A threonine set among the leucines and alanines of a helix was the most distinctive residue of this site on DsrE, a sulfur reduction protein from Rhodocyclus. All structures and outcomes here came from a prediction model, and real binding may differ.

Target sequence: MQSVLIIVNAPACAGEGIANALQLATAILHQQRETVNLRLYFMSGSLAGCCDAQGNMRASAQVSLQDLVRQGAQLVFCSTHAQATLSAARVHGAGVGSLASLAEWTLAADKVVCF

Starting minibinder, 72 residues: NKREVEVIKEGNFFFAKAGDDYAIIIIEGNVVKIYQILGGKPFVLALPFESEDDAREFAEAYIELFPEKIAQ

Here is the predicted structure of the unmutated complex.
């Protein structure tokens, strides 16, 4: 069992980083679900690309993230985000993490990919 | 044989070593850079944070966890 950590750190204005991270995550779960333990950690600012002008997570993003969790991925939002608790509440099974838990997941991973 | 781990933290430079396994962490402003060899596998990461305090908190946690990882 190989552990893969995807760190999502793209600034809001880039937008493409989170889309690319979700695409990679989806591909891993489609092709390697039984051999890969997938973790996603969302850092500060990474979620604005998923949200509309009012700060609400877009339905397409919520569905995509929820599907990843349903397929066995672990999702965590960094507690240093102003909206980490709200984001976790919109994706059932997602958690809120710390900088220490990020360090733990980074050190434990066999592969780390940053967006 | 007991495996001894050396950990050094000097300003913005953190280092941990046990045998051929090592991690070097450099804190440059809000950016943490990690250079690591573990079990012969190279690992390089640059992570920007919102503040130097956050970067340092991450770096401190990482280097303190490193001995536990290499004991496995």
């Amino acid at each position: 069992m190989q552990s893969v950590l995807i760190i999502v750190n793209a600034p809001a204005c880039a937008g493409e980083g989170i889309a690319n991270a979700l695409q990679l995550a989806t591909a891993i779960l489609h092709q390697q679900r039984e051999t890969v333990n997938l973790r996603l950690y969302f850092m500060s600012g990474s979620l604005a690309g998923c949200c509309d002008a009012q700060g609400n997570m877009r339905a397409s993003a919520q569905v995509s993230l929820q599907d990843l969790v349903r397929q066995g991925a672990q999702l965590v939002f960094c507690s240093t985000h102003a909206q980490a608790t709200l984001s976790a509440a919109r994706v059932h099974g997602a958690g809120v993490g710390s900088l220490a838990s990020l360090a733990e997941w980074t050190l434990a991973a066999d592969k780390v990919v940053c967006f | 044989n007991k495996r001894e781990v050396e950990v050094i933290k000097e300003g913005n430079f953190f280092f941990a070593k046990a045998g051929d396994d090592y991690a070097i962490i450099i804190i440059e402003g809000n950016v943490v850079k990690i250079y690591q060899i573990l079990g012969g596998k190279p690992f390089v990461l640059a992570l920007p944070f919102e503040s130097e305090d956050d970067a340092r908190e991450f770096a401190e946690a990482y280097i303190e966890l490193f001995p536990e990882k290499i004991a496995q």

The binder's helix, including Phe58, Tyr62 and Leu65, lay against the target helix running from Leu99 through Thr106 to Leu107. A binder strand and loop, from Phe43 to Glu50, met the neighboring strands and loops. Every replacement below was in the binder, and each design was compared with the parent sequence, meaning the best one so far.

Changing glutamate 10 to aspartate and isoleucine 24 to lysine gave a better predicted binder. Neither strand position held a steady contact with the target before or after, so the contacts did not explain the gain. This became the parent sequence.

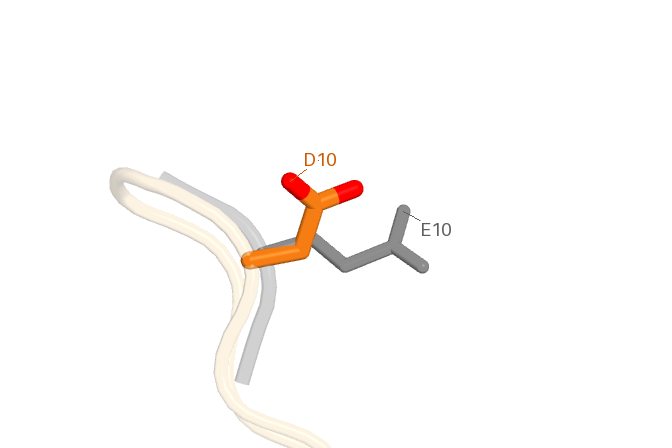
Glutamate 10 to aspartate, with no target residue near enough to draw; close-ups show old side chains in gray, new ones in orange and target residues in blue. Throughout, dashed lines are the polar contacts of just the one model drawn; some don't hold up in repeat predictions, and the text doesn't count them.

Aspartate 54 to leucine, phenylalanine 58 to lysine, tyrosine 62 to arginine and leucine 65 to glycine were together predicted to destabilize the complex severely. The model could no longer place the binder reliably. The original residues had covered the target helix from Leu99 to Leu107, and positive charges probably suited that largely nonpolar surface poorly.

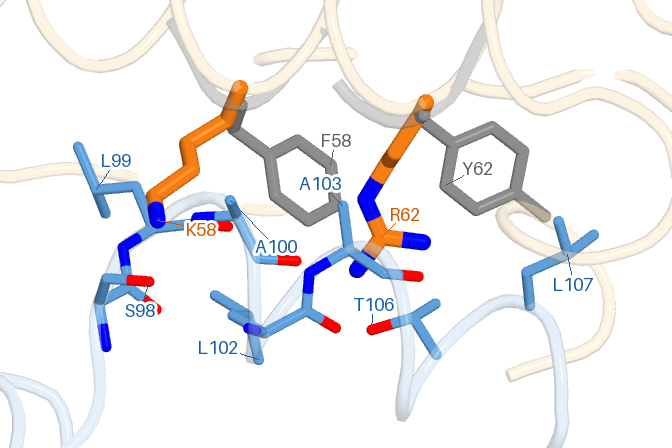
Phenylalanine 58 to lysine and tyrosine 62 to arginine, overlaid on the parent's pose near target Leu102, Ala103, Thr106 and Leu107.

A design with lysine 9 to glutamate, aspartate 20 to glutamate, isoleucine 26 to valine and glycine 39 to aspartate was superior by the score. None made a lasting target contact, and binder Lys41 lost a hydrogen bond to the backbone of target Asp110, though it formed a salt bridge with that residue in this design. The source of the gain was unclear. These replacements were carried into the new parent sequence.

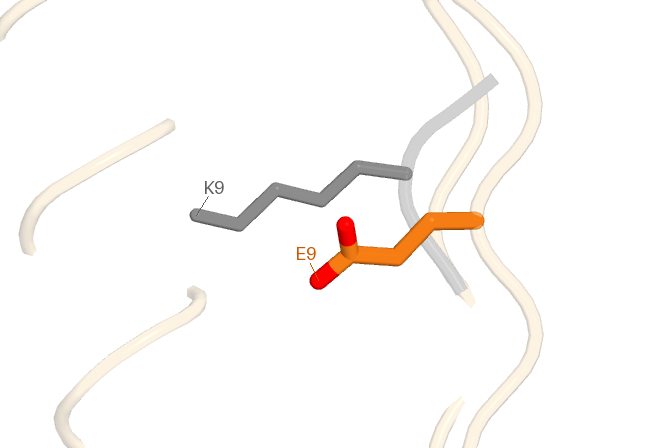
Lysine 9 to glutamate, with no target residue close enough to show.

Combining lysine 41 to asparagine, proline 48 to serine, glutamate 50 to lysine and tyrosine 62 to phenylalanine was expected to reduce affinity sharply. The salt bridge disappeared, and Lys50 traded hydrogen bonds with target Ser44 and Gly45 for one to the backbone of target Thr80. Ser48 and Phe62 kept their predecessors' contacts, making the lost polar pairings the likelier cause.

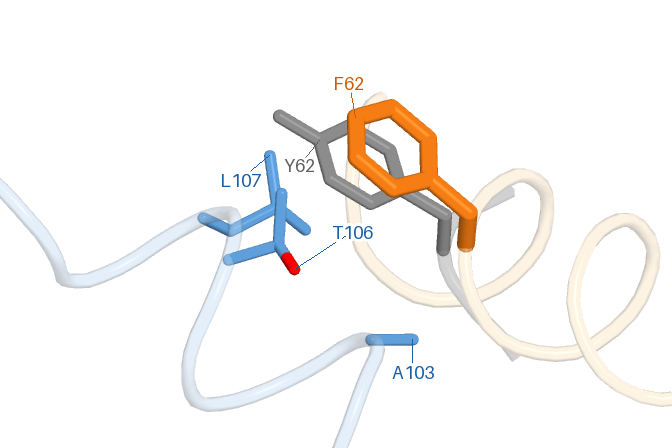
Tyrosine 62 to phenylalanine beside target Ala103, Thr106 and Leu107.

With phenylalanine 58 to leucine and alanine 61 to glycine, the design was a much poorer predicted binder. Leu58 still reached target Leu102 and Ala103 but fell short of Thr106, while Gly61 lost the contact with target Ala100. Both removed nonpolar bulk, and glycine may also have loosened the helix.

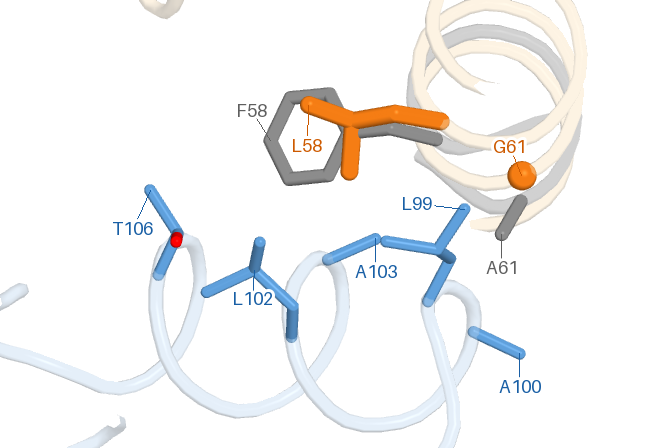
Phenylalanine 58 to leucine and alanine 61 to glycine opposite target Ala100, Leu102, Ala103 and Thr106.

Leucine 47 to glutamate, glutamate 50 to glutamine, tyrosine 62 to methionine and lysine 69 to asparagine made a design far inferior by the score. No dependable binding arrangement emerged. The original residues had engaged target Ile7, Ser44 and Leu107, among others, so disturbing widely separated anchors at once may have been too much.

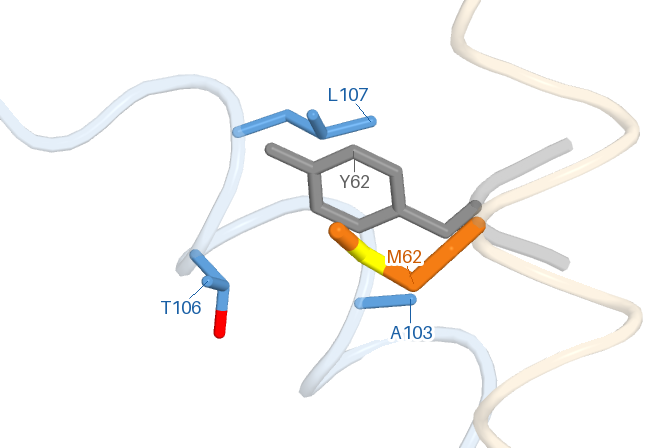
Tyrosine 62 to methionine with target Ala103, Thr106 and Leu107.

Replacing isoleucine 37 with tyrosine and leucine 47 with lysine left predicted affinity about the same. Position 37 stayed off the interface. Lys47 left target Ile7 but hydrogen-bonded to target Asn9 and lay against Met43, as its long chain and polar tip allowed. That may have offset contacts lost by binder Pro48, Phe49 and Glu50. The parent sequence was retained.

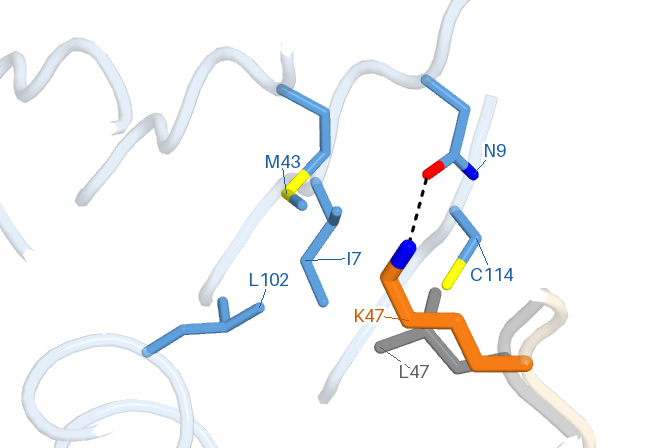
Leucine 47 to lysine among target Ile7, Asn9 and Met43.

Glutamate 9 to lysine, paired with isoleucine 34 to leucine, produced a poorer predicted binder. Neither position had a steady target contact. Position 9 had reverted to its starting residue, hinting that glutamate helped there, but an effect of Leu34 on the binder's fold was also possible.

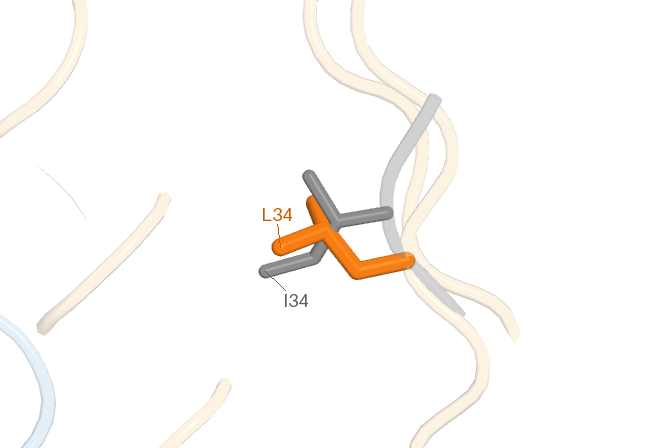
Isoleucine 34 to leucine, with no target residue within drawing range.

Lysine 2 to methionine with leucine 47 to lysine was level with the parent sequence by the score and was not adopted. Position 2 lay off the interface. Lys47 again exchanged target Ile7 for Asn9 and Met43, while binder Pro48 and Glu50 lost their bonds to target Asn9 and Gly45, respectively. The repeated result suggested that position 47 tolerated lysine.

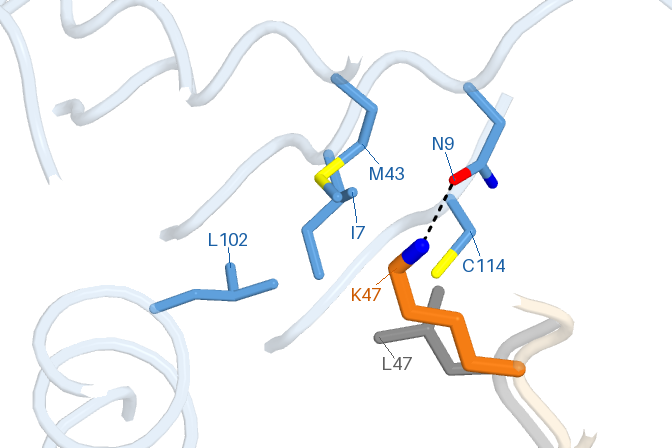
Leucine 47 to lysine near target Ile7, Asn9 and Met43.

Changing phenylalanine 49 to glutamate and phenylalanine 58 to glutamine was predicted to destabilize the complex greatly, leaving its arrangement uncertain. Phe49 had rested on target Met43, Leu99 and Leu102, and Phe58 on Leu102, Ala103 and Thr106. The rings converged on the same leucine, where polar side chains would probably be costly to bury.

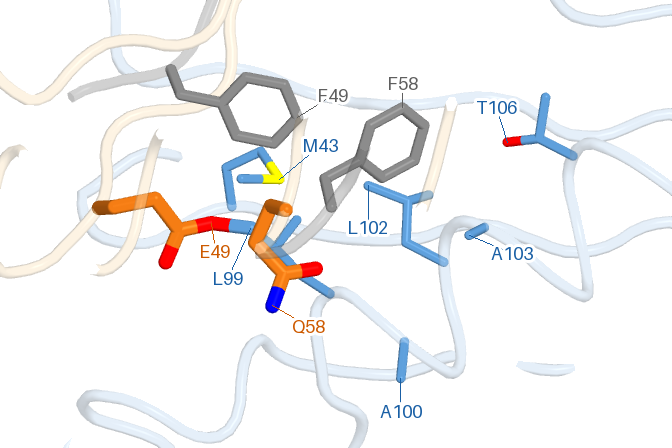
Phenylalanine 49 to glutamate and phenylalanine 58 to glutamine around target Met43, Leu99, Leu102 and Thr106.

The design carrying lysine 41 to arginine, phenylalanine 43 to leucine, phenylalanine 49 to tyrosine and lysine 69 to proline was markedly inferior by the score. Arg41 preserved the salt bridge. However, Leu43 lost target Thr106, Tyr49 lost target Leu102, and Pro69 lost target Leu107. Thinner coverage of the target helix was a plausible explanation.

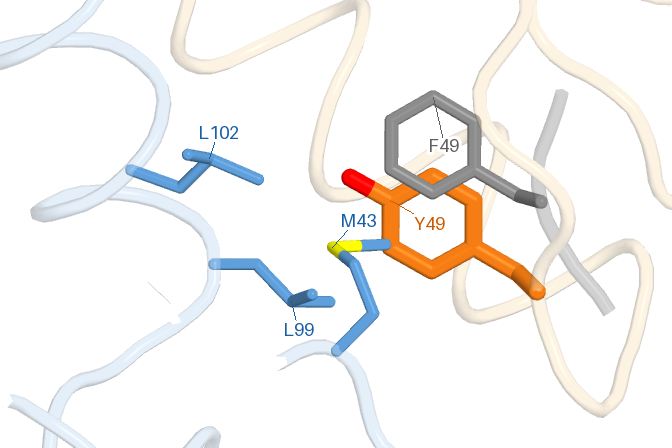
Phenylalanine 49 to tyrosine beside target Met43, Leu99 and Leu102.

Glutamine 36 to phenylalanine, leucine 38 to alanine, leucine 47 to isoleucine and lysine 69 to arginine were expected to reduce affinity substantially. Ile47 kept target Ile7, and Arg69 added target Ala108 to its contact with Leu107. Positions 36 and 38 no longer grazed target Leu107, and binder Phe43 slipped off target Thr106. These modest shifts did not fully explain so large a drop.

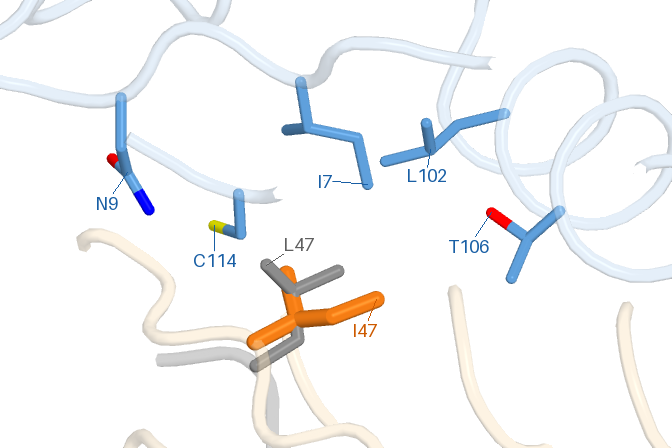
Leucine 47 to isoleucine near target Ile7, Asn9 and Cys114.

Leucine 38 to glutamine, phenylalanine 58 to tyrosine, alanine 61 to isoleucine and leucine 65 to asparagine yielded a far poorer predicted binder. Tyr58 hydrogen-bonded to target Thr106, and Ile61 spread across target Leu99, Ala100 and Ala103. But Asn65 gave up target Ala103 and Glu104, and Gln38 lost a faint contact with target Leu107. The new contacts apparently could not compensate for the missing leucines, or brought strain of their own.

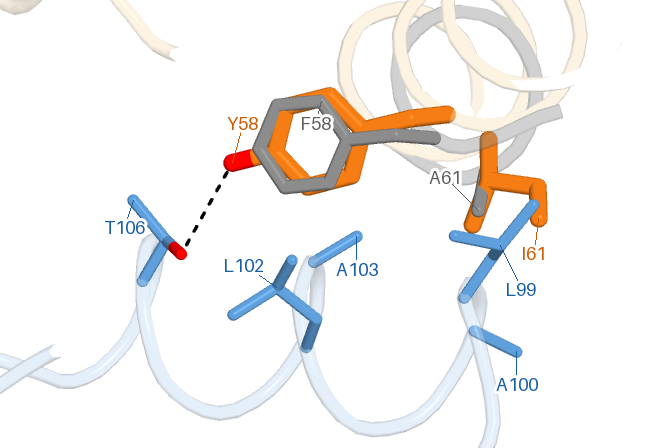
Phenylalanine 58 to tyrosine and alanine 61 to isoleucine against target Leu99, Ala100, Ala103 and Thr106.

Predicted affinity fell steeply with tyrosine 62 to leucine and leucine 65 to threonine. Leu62 kept target Ala103 and Leu107 but missed Thr106, as did binder Phe58, while Thr65 moved from target Ala103 and Glu104 to Leu107. The smaller side chains seemed to seat the helices less snugly.

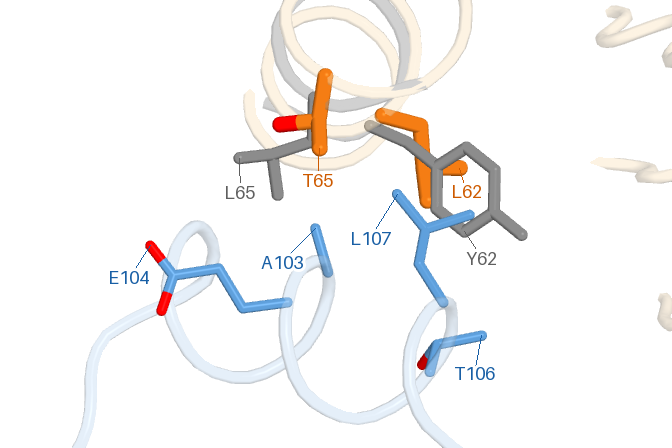
Tyrosine 62 to leucine and leucine 65 to threonine facing target Ala103, Glu104, Thr106 and Leu107.

Lysine 41 to glutamate, glutamate 50 to phenylalanine, phenylalanine 58 to leucine and lysine 69 to arginine were predicted to destabilize the complex strongly. Glu41 carried the same charge as target Asp110, and the salt bridge vanished. Phe50 only brushed the target loop where glutamate had hydrogen-bonded. Leu58 again missed target Thr106, while Arg69 kept target Leu107.

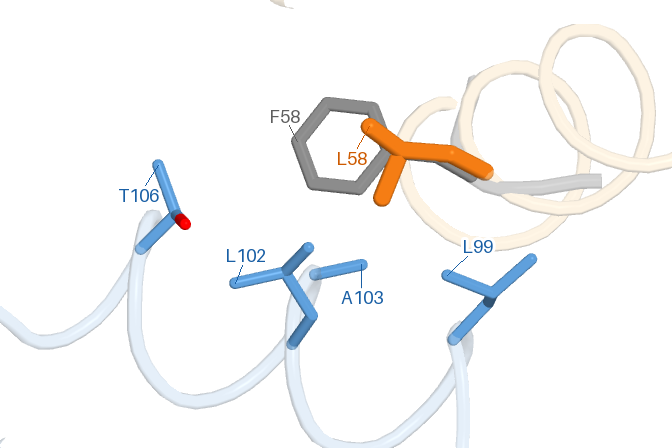
Phenylalanine 58 to leucine with target Leu102, Ala103 and Thr106.

Proline 48 to isoleucine, glutamate 50 to aspartate, alanine 61 to leucine and tyrosine 62 to phenylalanine gave a design greatly inferior by the score. Ile48 and Phe62 preserved their contacts, but the shorter Asp50 held target Ser44 without Gly45. Leu61 added target Leu99, and the binder strand gained contacts, yet binder Phe43 and Phe58 both left target Thr106. Extra bulk at position 61 may have shifted the binder.

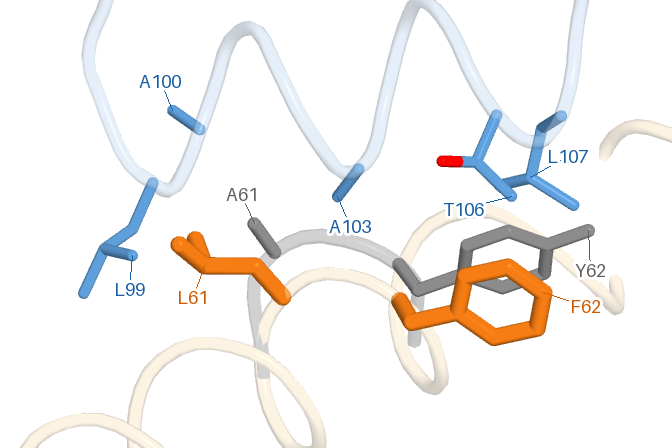
Alanine 61 to leucine and tyrosine 62 to phenylalanine along target Leu99, Ala100, Ala103, Thr106 and Leu107.

Leucine 47 to arginine with glutamate 57 to alanine was expected to reduce affinity considerably. Arg47 kept target Ile7 and bonded to Asn9, but binder Pro48 lost its own bond there, and binder Glu50 released both target Ser44 and Gly45. Ala57 hardly reached target Leu99. Since lysine had been tolerated at position 47, charge alone was an unlikely cause, and arginine's bulk or the trimmed position 57 may have mattered.

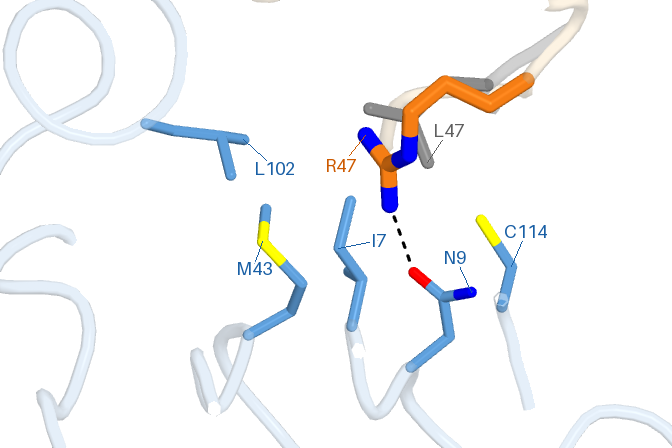
Leucine 47 to arginine among target Ile7, Asn9 and Met43.

The best design overall was the third, a better predicted binder than the start. It carried Glu9, Asp10, Glu20, Lys24, Val26 and Asp39, all outside the interface.

Final sequence: NKREVEVIEDGNFFFAKAGEDYAKIVIEGNVVKIYQILDGKPFVLALPFESEDDAREFAEAYIELFPEKIAQ

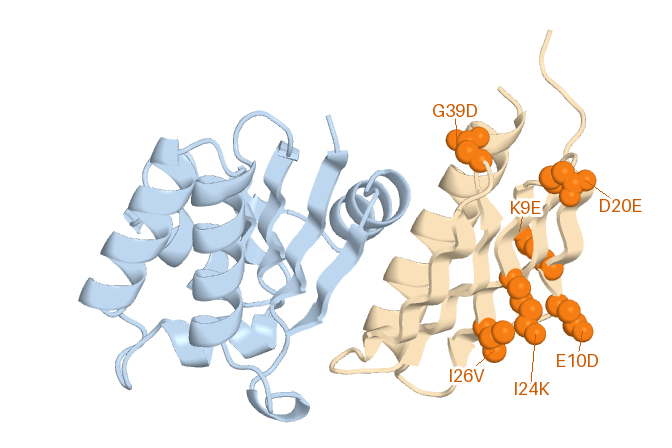
The final complex, with the target pale blue, the binder pale orange and side chains that differ from the start as orange spheres.

The predictions favored an aromatic core, though replacements always came in groups and individual roles remained inferences. Binder Phe49 and Phe58 covered target Leu102, while Phe43, Phe58 and Tyr62 surrounded target Thr106. Small Ala61 and nonpolar Leu65 suited the target's Ala100 and Ala103, and Phe66 and Lys69 met its Leu107.

At the edges, the predictions favored a positive side chain at position 41 for target Asp110, Pro48 with its backbone bond to target Asn9, and glutamate at 50 for target Ser44 and Gly45. Position 47 accepted leucine or lysine. They argued against shrinking the aromatic residues or making them polar, resizing position 61, shortening Leu65, and giving up the polar pairings at the rim.